# Fitting a nanobody to a BON domain

An aspartate sits on a helix of the target, a BON domain-containing protein from Paraburkholderia sprentiae. Its charged side chain can accept hydrogen bonds, and a nanobody's CDR2 loop lies against it.

Target sequence: MSGGAGAAADVEQRAQILPTEPSTRAHKHLAANKADRKLDSSVNKALARADGLDAQNIHVQAKNGEVTLHGSVPEQSQINRATDVASGVKGVTSVKNALKSEPAGN

Starting nanobody: QVQLQESGGGLVQAGGSLRLSCAASGSTFSDYVFDWDRQAPGKQRELVATIYTLGTTNYADSVKGRFTISRDNAKNTVYLQMNSLKPEDTAVYYCNANPRASGGTTEDYWGQGTQVTVSS

This is the structural model for those sequences.
């Protein structure tokens, strides 16, 4: 067999077929996404139930334990309450607060 | 490690009041979120009230307006003031301490529970 270069190409094709076990990576990615969705749900539920907090315009993004709060609340004091609640949900490791206060009309 | 001791349960007539206490020891009290949960015979345990580390509160709809959760960081104690008690409030009440999560691996700490019985 005089195809030494062809053997090297075949190895690369086999490596391409067996690349880093993508099913394993996809499986870990799906588990992380499932955990993120559960955390997102838990944080939204906690915010919706919290006393003195109008969560209607709060948007939650959860990723790997980091929670970001976007949107608005009617009073400045509610920004701190939202952070207090979100940081207290099991599984949250950090909270990024991007909320603004938008008071109700006069 | 946190140890929790509930007290203040007992028998009370409908319309009456009780104040439950949950004394915490062995750790930094102010870093914990505290819950009161309850379990009636034959039912699953349900969340009654939560107090977050900065004092924000949450209540189950069935107790809102009647129960008040509070914390006293100087005494390392959480309270549940229960007013306008109904027979449906009869249950074992549990205090729960949840240390603020670092990746969701921290387990909750539970007290032994205190019985509240509301007679009609």
């Amino acid at each position: 067999m005089s195809g030494g270069a062809g053997a090297a190409a075949d190895v690369e094709q086999r490596a391409q077929i067996l690349p880093t076990e993508p099913s394993t990576r996809a499986h870990k990615h799906l588990a992380a996404n499932k955990a993120d969705r559960k955390l997102d749900s838990s944080v939204n539920k906690a915010l919706a139930r919290a006393d003195g907090l109008d969560a209607q315009n709060i948007h939650v993004q959860a990723k790997n334990g980091e929670v970001t709060l976007h949107g608005s609340v009617p009073e400045q004091s509610q920004i701190n309450r939202a952070t207090d609640v979100a940081s207290g949900v099991k599984g949250v490791t950090s909270v990024k607060n991007a909320l603004k206060s938008e008071p109700a009309g006069n | 490690q946190v140890q929790l001791q509930e007290s203040g349960g007992g028998l009370v007539q409908a319309g009456g009041s009780l104040r439950l206490s949950c004394a915490a020891s062995g750790s930094t009290f102010s870093d914990y979120v505290f819950d009161w949960d309850r379990q009636a015979p034959g039912k699953q345990r349900e969340l009654v009230a939560t107090i977050y580390t900065l004092g924000t509160t949450n209540y189950a709809d069935s107790v809102k307006g009647r129960f008040t959760i509070s914390r006293d960081n100087a005494k390392n104690t959480v309270y549940l003031q229960m007013n306008s008690l109904k027979p449906e409030d009869t249950a074992v009440y549990y205090c729960n301490a949840n240390p603020r999560a670092s990746g969701g691996t921290t387990e909750d700490y539970w007290g032994q529970g205190t019985q509240v019985t509301v007679s009609s």

All structures and outcomes here are computed, so they are plausible but untested by experiment. Residues are numbered sequentially along each chain, not by an antibody scheme.

At the start, the binder's CDR2 meets that aspartate, target Asp84, and reaches across to target Arg49 and Asp51. CDR3 lies by the target loop around Lys90 and Val92. Each mutant is compared with its parent, the best design so far.

## CDR2 and the target helices

Binder Val33 grazes target Gly88, while binder Thr56 rests against target Ala50, Arg81 and Val85. True or false: with Val33→Ile + Thr56→Ser, the nanobody is predicted to bind less well than its parent.

Result: True, far less well. The model cannot place this mutant with confidence. Serine lacks threonine's methyl group and isoleucine adds bulk, so either lost packing or crowding could be responsible.

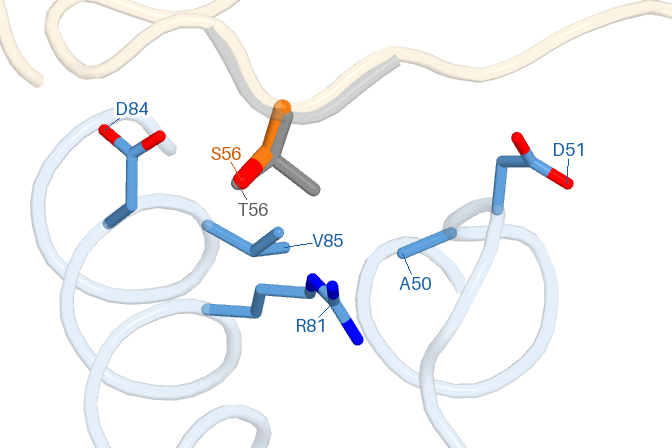
Thr56→Ser on the parent's pose near target Ala50, Arg81, Asp84 and Val85, with the old side chain gray, the new one orange and target residues blue. The close-ups each come from a single predicted structure, whose polar contacts are dashed; a bond that most other predictions lack is treated as absent in the text.

Binder Tyr59 makes only light contact with target Arg49. Does Tyr59→Arg weaken predicted binding?

Result: No, it strengthens it. Arg59 forms a salt bridge with target Asp51, probably because its long, positive side chain can reach and complement that acid. This mutant becomes the parent.

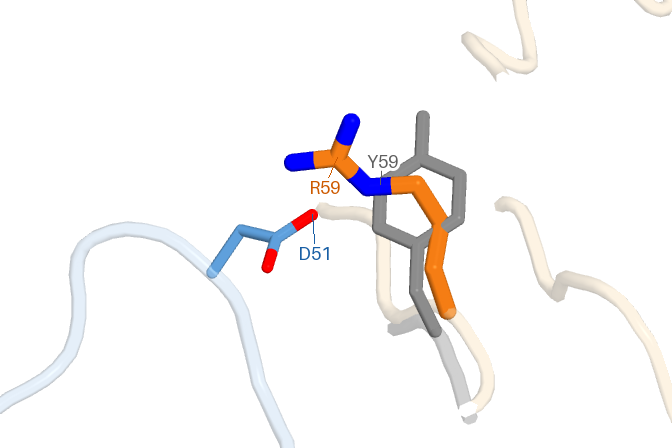
Tyr59→Arg beside target Asp51.

In this parent, binder Thr56 lies against target Arg81, Asp84 and Val85, and hydrogen-bonds to Asp84 through both backbone and side chain. Is modelled binding worse or better with Thr56→Phe?

Result: Much worse, and no reliable pose emerges. Phenylalanine has no hydroxyl to offer Asp84, and its ring is probably too large for the space.

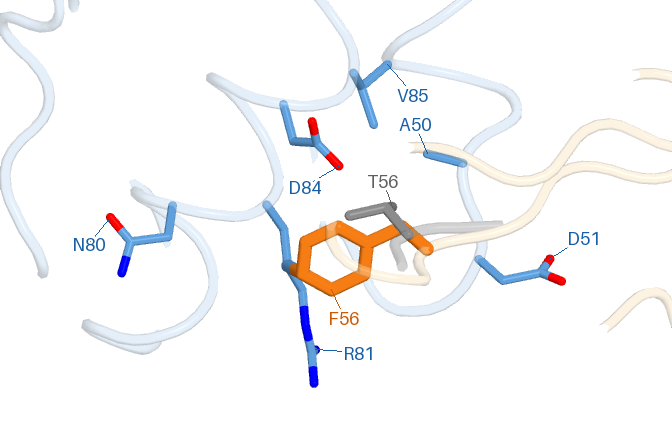
Thr56→Phe among target Ala50, Arg81, Asp84 and Val85.

Binder Gly55 gives a backbone hydrogen bond to target Asp84. Binder Thr57 pairs backbone to backbone with target Asp51 and also bonds to it through its hydroxyl. Can you tell whether Gly55→Ser + Thr57→Val improves or worsens predicted binding?

Result: It worsens it greatly. Ser55 has no stable contact, and Val57 keeps the backbone pairing but can only rest its side chain against Asp51. Binder Thr106 also loses a backbone bond to target Lys90. The turn may need glycine's flexibility, or the missing hydroxyl may matter; the pair cannot tell us which.

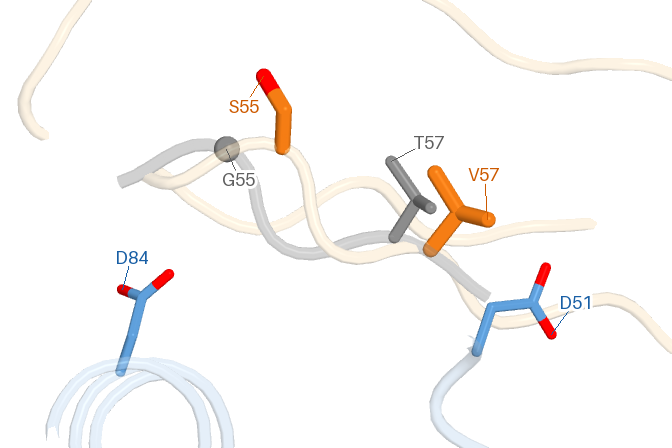
Gly55→Ser + Thr57→Val near target Asp51 and Asp84.

## CDR3 and the Val92 loop

Binder Ala101 sits against target Thr93. True or false: with Ala101→Asn, the nanobody is expected to bind less well than its parent.

Result: False; it is predicted to bind better. Asn101 keeps the Thr93 contact and adds a backbone-to-backbone hydrogen bond with target Ser87. Binder Ser102 and Gly103 now pair with the backbone of target Val92, while Thr106 gives up its bond to Lys90. Since the new bonds involve main-chain atoms, asparagine probably helps by favoring a loop shape that fits. The substitution is carried forward.

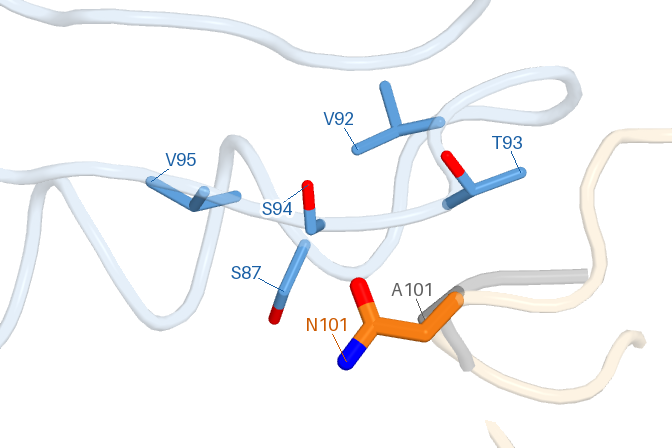
Ala101→Asn near target Ser87, Val92 and Thr93, with the earlier binder overlaid on the new pose.

Binder Asn101 now touches target Ser87 and Thr93. Does Asn101→Asp weaken binding in the model?

Result: Yes, sharply. The pose shifts, leaving Asp101 only brushing target Gly91 and Val92. The neighboring backbone bonds to Val92 disappear, and the Thr106 bond to Lys90 returns. Aspartate is nearly the same shape as asparagine, so its charge, or the loss of the amide donor, is the likely cause.

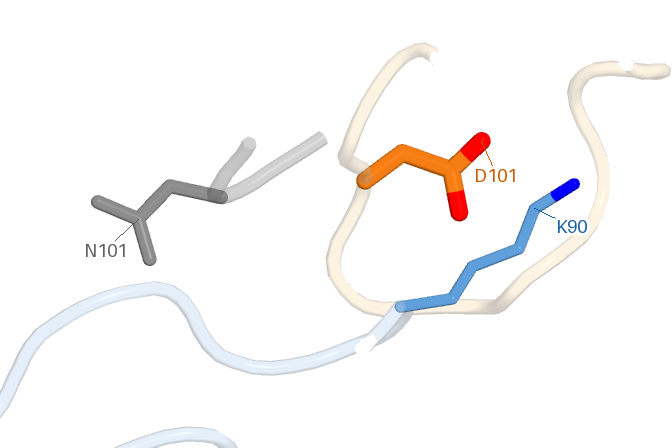
Asn101→Asp with target Lys90, the earlier binder overlaid on the new pose.

## Along the Asp84 helix and its neighboring loops

Binder Thr53 bonds to target Asp84 through backbone and hydroxyl, and binder Leu54 both bonds to it by the backbone and leans on it. Is predicted binding worse or better with Thr53→Ser + Leu54→Phe?

Result: Far worse, with no dependable placement on the target. Serine might loosen the turn, or phenylalanine might crowd the helix, but their effects are not separated.

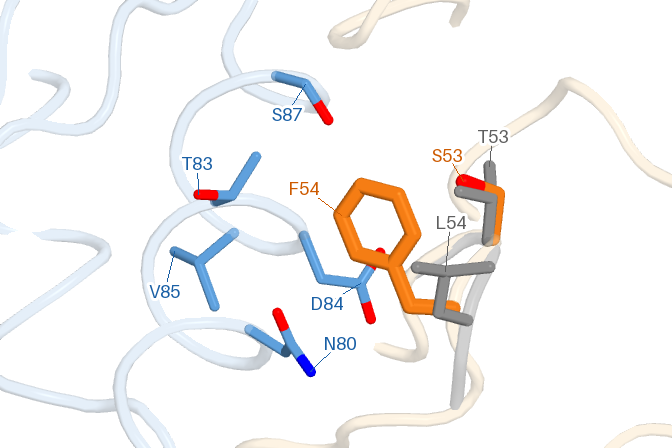
Thr53→Ser + Leu54→Phe on the parent's pose near target Asp84, Val85 and Ser87.

Binder Thr106 now only skims target Lys90. Would you say Thr106→Asp improves or worsens computed binding?

Result: It worsens it. Asp106 stays at the fringe of Lys90 without forming a salt bridge, and binder Ser102 loses its backbone bond to target Val92. The added charge may disturb CDR3 while gaining nothing in return.

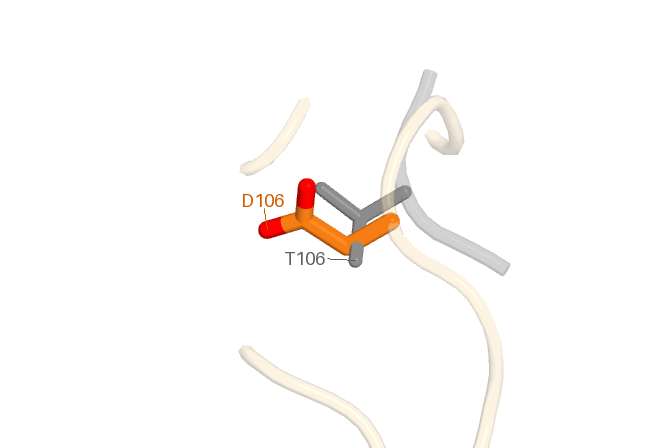
Thr106→Asp, with no target residue close enough to be drawn.

Binder Tyr52 covers target Asp84, Val85 and Gly88, while binder Gly104 lightly meets target Lys90 and Gly91. True or false: with Tyr52→His + Gly104→Asp, predicted binding falls below the parent's.

Result: True, by a wide margin. The nanobody adopts a different pose, with His52 bonding to the backbone of target Ala48 and resting on Arg49, and Asp104 making no consistent contact. Losing tyrosine's cover of the helix is a plausible cause, though Asp104 may contribute.

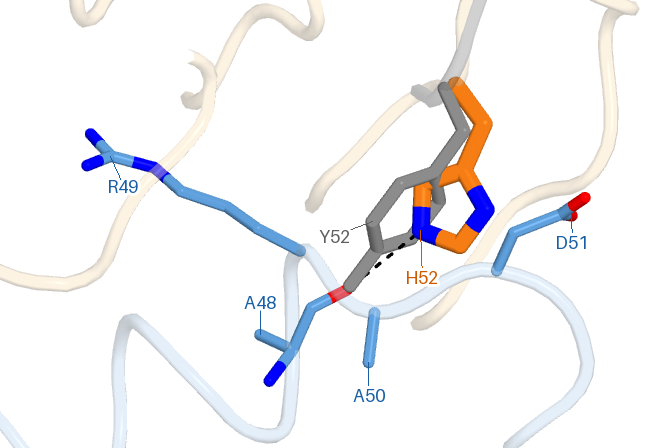
Tyr52→His near target Ala48, Arg49, Ala50 and Asp51, with the earlier binder overlaid on the new pose.

Binder Thr57 hydrogen-bonds to target Asp51, and binder Asn101 contacts target Ser87 and Thr93. Does Thr57→Trp + Asn101→Gln weaken expected binding?

Result: Yes, severely; the model finds no convincing pose. Tryptophan replaces a small hydroxyl-bearing side chain with a large ring, and glutamine moves the amide farther out. Either could upset its part of the interface.

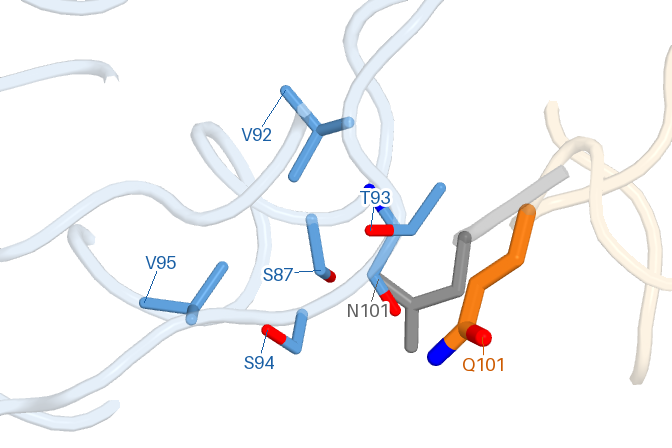
Asn101→Gln near target Ser87, Val92 and Thr93.

## The Arg49 and Ser87 sides

Binder Asn58 lies against target Arg49, and binder Gly104 is at the margin of target Lys90 and Gly91. Is modelled binding worse or better with Asn58→Gly + Gly104→Asn?

Result: Better. Gly58 only grazes target Arg49, Ala50 and Asp51, and Asn104 only grazes Gly91. The gains are elsewhere: binder framework residue Leu47 packs against Arg49, and binder Arg59 pairs with its backbone. Removing the side chain at 58 may allow a closer approach, although neither substitution is tested alone. Both pass into the new parent.

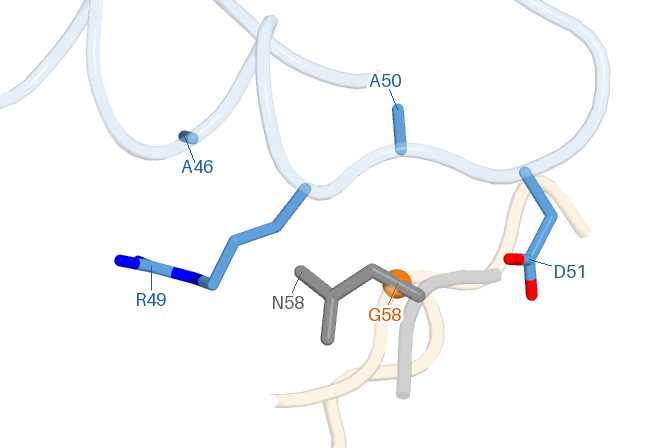
Asn58→Gly near target Ala46, Arg49, Ala50 and Asp51.

Binder Arg100 rests on target Ser87. Can you tell whether Arg100→Tyr improves or worsens predicted binding?

Result: It worsens it greatly. Tyr100 still rests on Ser87, but binder Ser102 and Gly103 lose their backbone bonds to target Val92. The local contact does not explain this; perhaps the rigid ring reshapes CDR3.

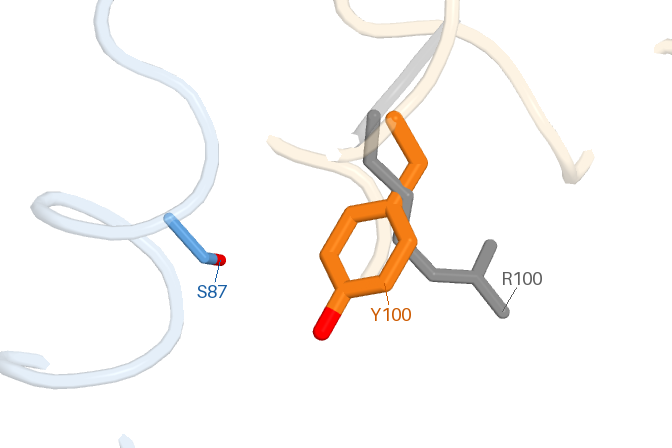
Arg100→Tyr beside target Ser87, with the earlier binder overlaid on the new pose.

## CDR2 from Asp84 to Asp51

Binder Tyr52 spans target Asp84, Val85 and Gly88, and the backbone of binder Gly55 bonds to Asp84. True or false: with Tyr52→Leu + Gly55→Thr, the nanobody is predicted to bind less well than its parent.

Result: True, much less well, and its position becomes uncertain. Leucine is hydrophobic but lacks a flat ring, while branched threonine may strain a turn that suits glycine.

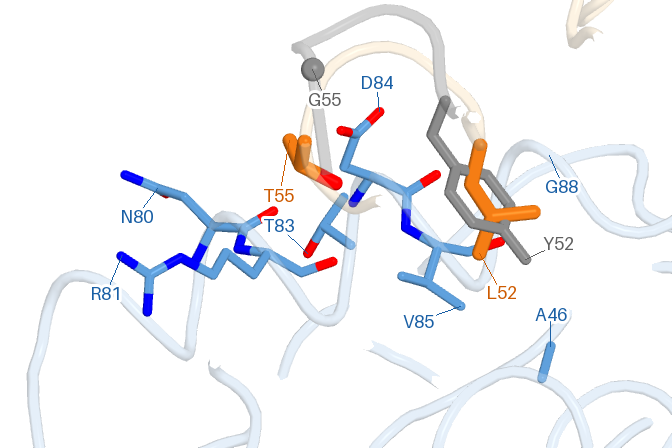
Tyr52→Leu + Gly55→Thr on the parent's pose near target Asp84, Val85 and Gly88.

Binder Tyr52 lies on that same helical patch, and binder Ser102 pairs with the backbone of target Val92. Does Tyr52→Ser + Ser102→Leu weaken computed binding?

Result: Yes, drastically, leaving no trustworthy pose. Serine is probably too small to cover the patch, and leucine could also disturb CDR3.

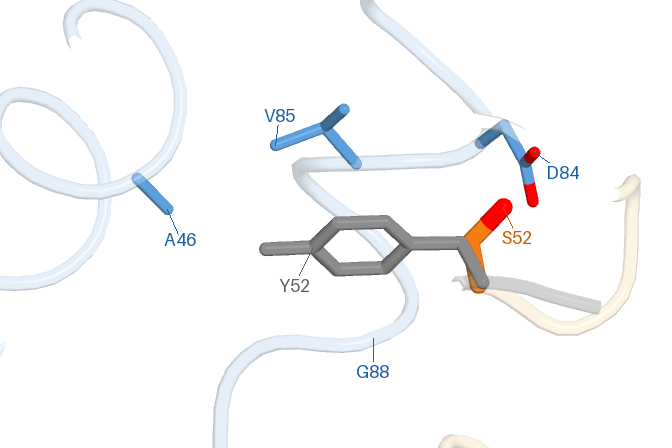
Tyr52→Ser on the parent's pose near target Asp84, Val85 and Gly88.

Binder Thr57 holds target Asp51 by backbone and hydroxyl. Is predicted binding worse or better with Thr57→Lys?

Result: Worse. Lys57 keeps the backbone pairing but loses the side-chain bond and forms no salt bridge. Binder Leu47 also loses its packing against target Arg49. A short, well-placed hydroxyl seems more useful here than an opposite charge, which fits the valine and tryptophan mutants too.

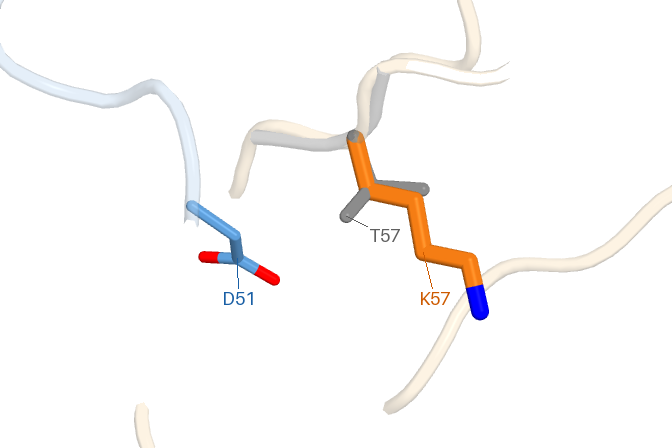
Thr57→Lys beside target Asp51.

Binder Tyr52 presses its ring against target Asp84, Val85 and Gly88. Would you expect Tyr52→Asn to improve or worsen modelled binding?

Result: It worsens it greatly, and no clear pose is found. This substitution isolates position 52 and agrees with the paired histidine, leucine and serine mutants. Glycine leaves an open spot on the target helix, which a broad aromatic ring probably fills best.

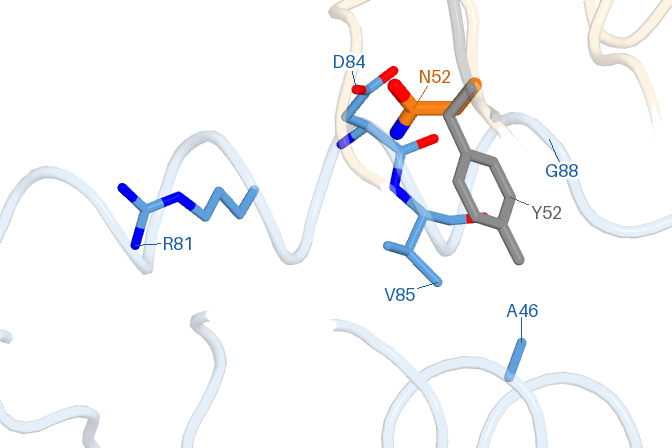
Tyr52→Asn on the parent's pose near target Asp84, Val85 and Gly88.

Binder Leu54 leans on target Asp84 and gives it a backbone hydrogen bond. True or false: with Leu54→Asn, predicted binding falls below the parent's.

Result: True, far below, and the model cannot settle on a pose. Asparagine could in principle keep the backbone bond, so leucine's nonpolar packing probably helps seat the turn. Taken with the paired phenylalanine mutant, this suggests that shape may matter as well.

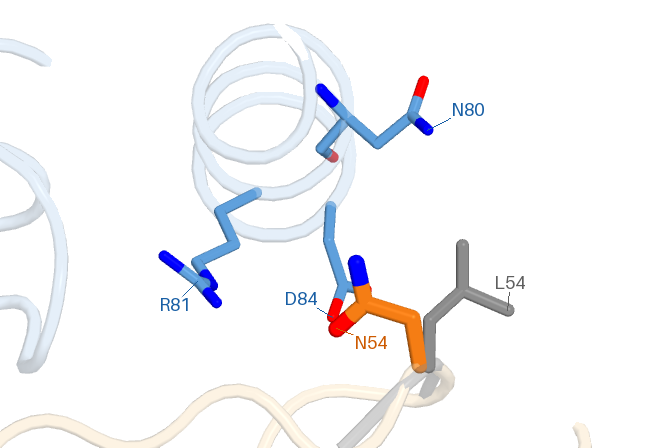
Leu54→Asn on the parent's pose near target Asn80, Arg81 and Asp84.

## What this target wants

The best design carries Asn58→Gly + Tyr59→Arg + Ala101→Asn + Gly104→Asn. It is predicted to bind far better than the starting nanobody, with a confidently modelled interface.

Final nanobody: QVQLQESGGGLVQAGGSLRLSCAASGSTFSDYVFDWDRQAPGKQRELVATIYTLGTTGRADSVKGRFTISRDNAKNTVYLQMNSLKPEDTAVYYCNANPRNSGNTTEDYWGQGTQVTVSS

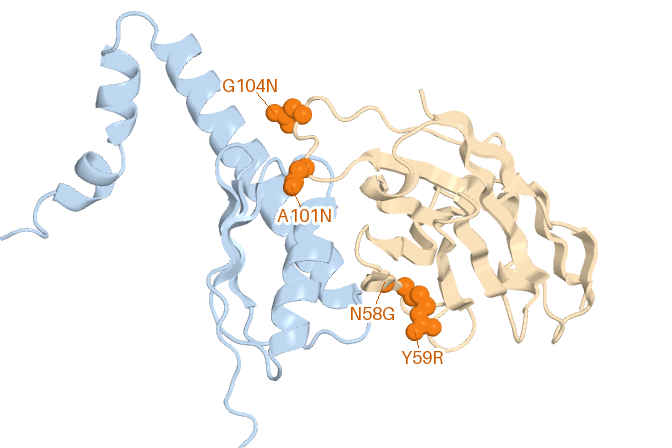
The final complex, with the target pale blue, the binder pale orange and side chains that differ from the start as orange spheres.

The predictions favor a compact CDR2 turn around target Asp84. Binder Thr53, Leu54, Gly55 and Thr56 offer it backbone hydrogen bonds, reinforced by the threonine hydroxyls. Position 54 prefers leucine's nonpolar side chain, and position 52 prefers tyrosine's ring over target Val85 and Gly88.

At target Asp51, they favor a small hydroxyl at binder position 57 and arginine at 59. Glycine at 58, tested only alongside Asn104, accompanies added contacts with target Arg49.

In CDR3, they favor arginine at 100 and neutral asparagine at 101, in a loop whose backbone pairs with target Ser87 and Val92. Binder Asp108 supplies a salt bridge to target Lys90, though it is never varied.

The predictions argue against shrinking Tyr52, putting large rings at 56 or 100, and adding acids at 101 or 106. They also caution against choosing a charge simply because its opposite lies nearby: here, keeping the backbone hydrogen bonds and short side-chain bonds in place appears to count for more.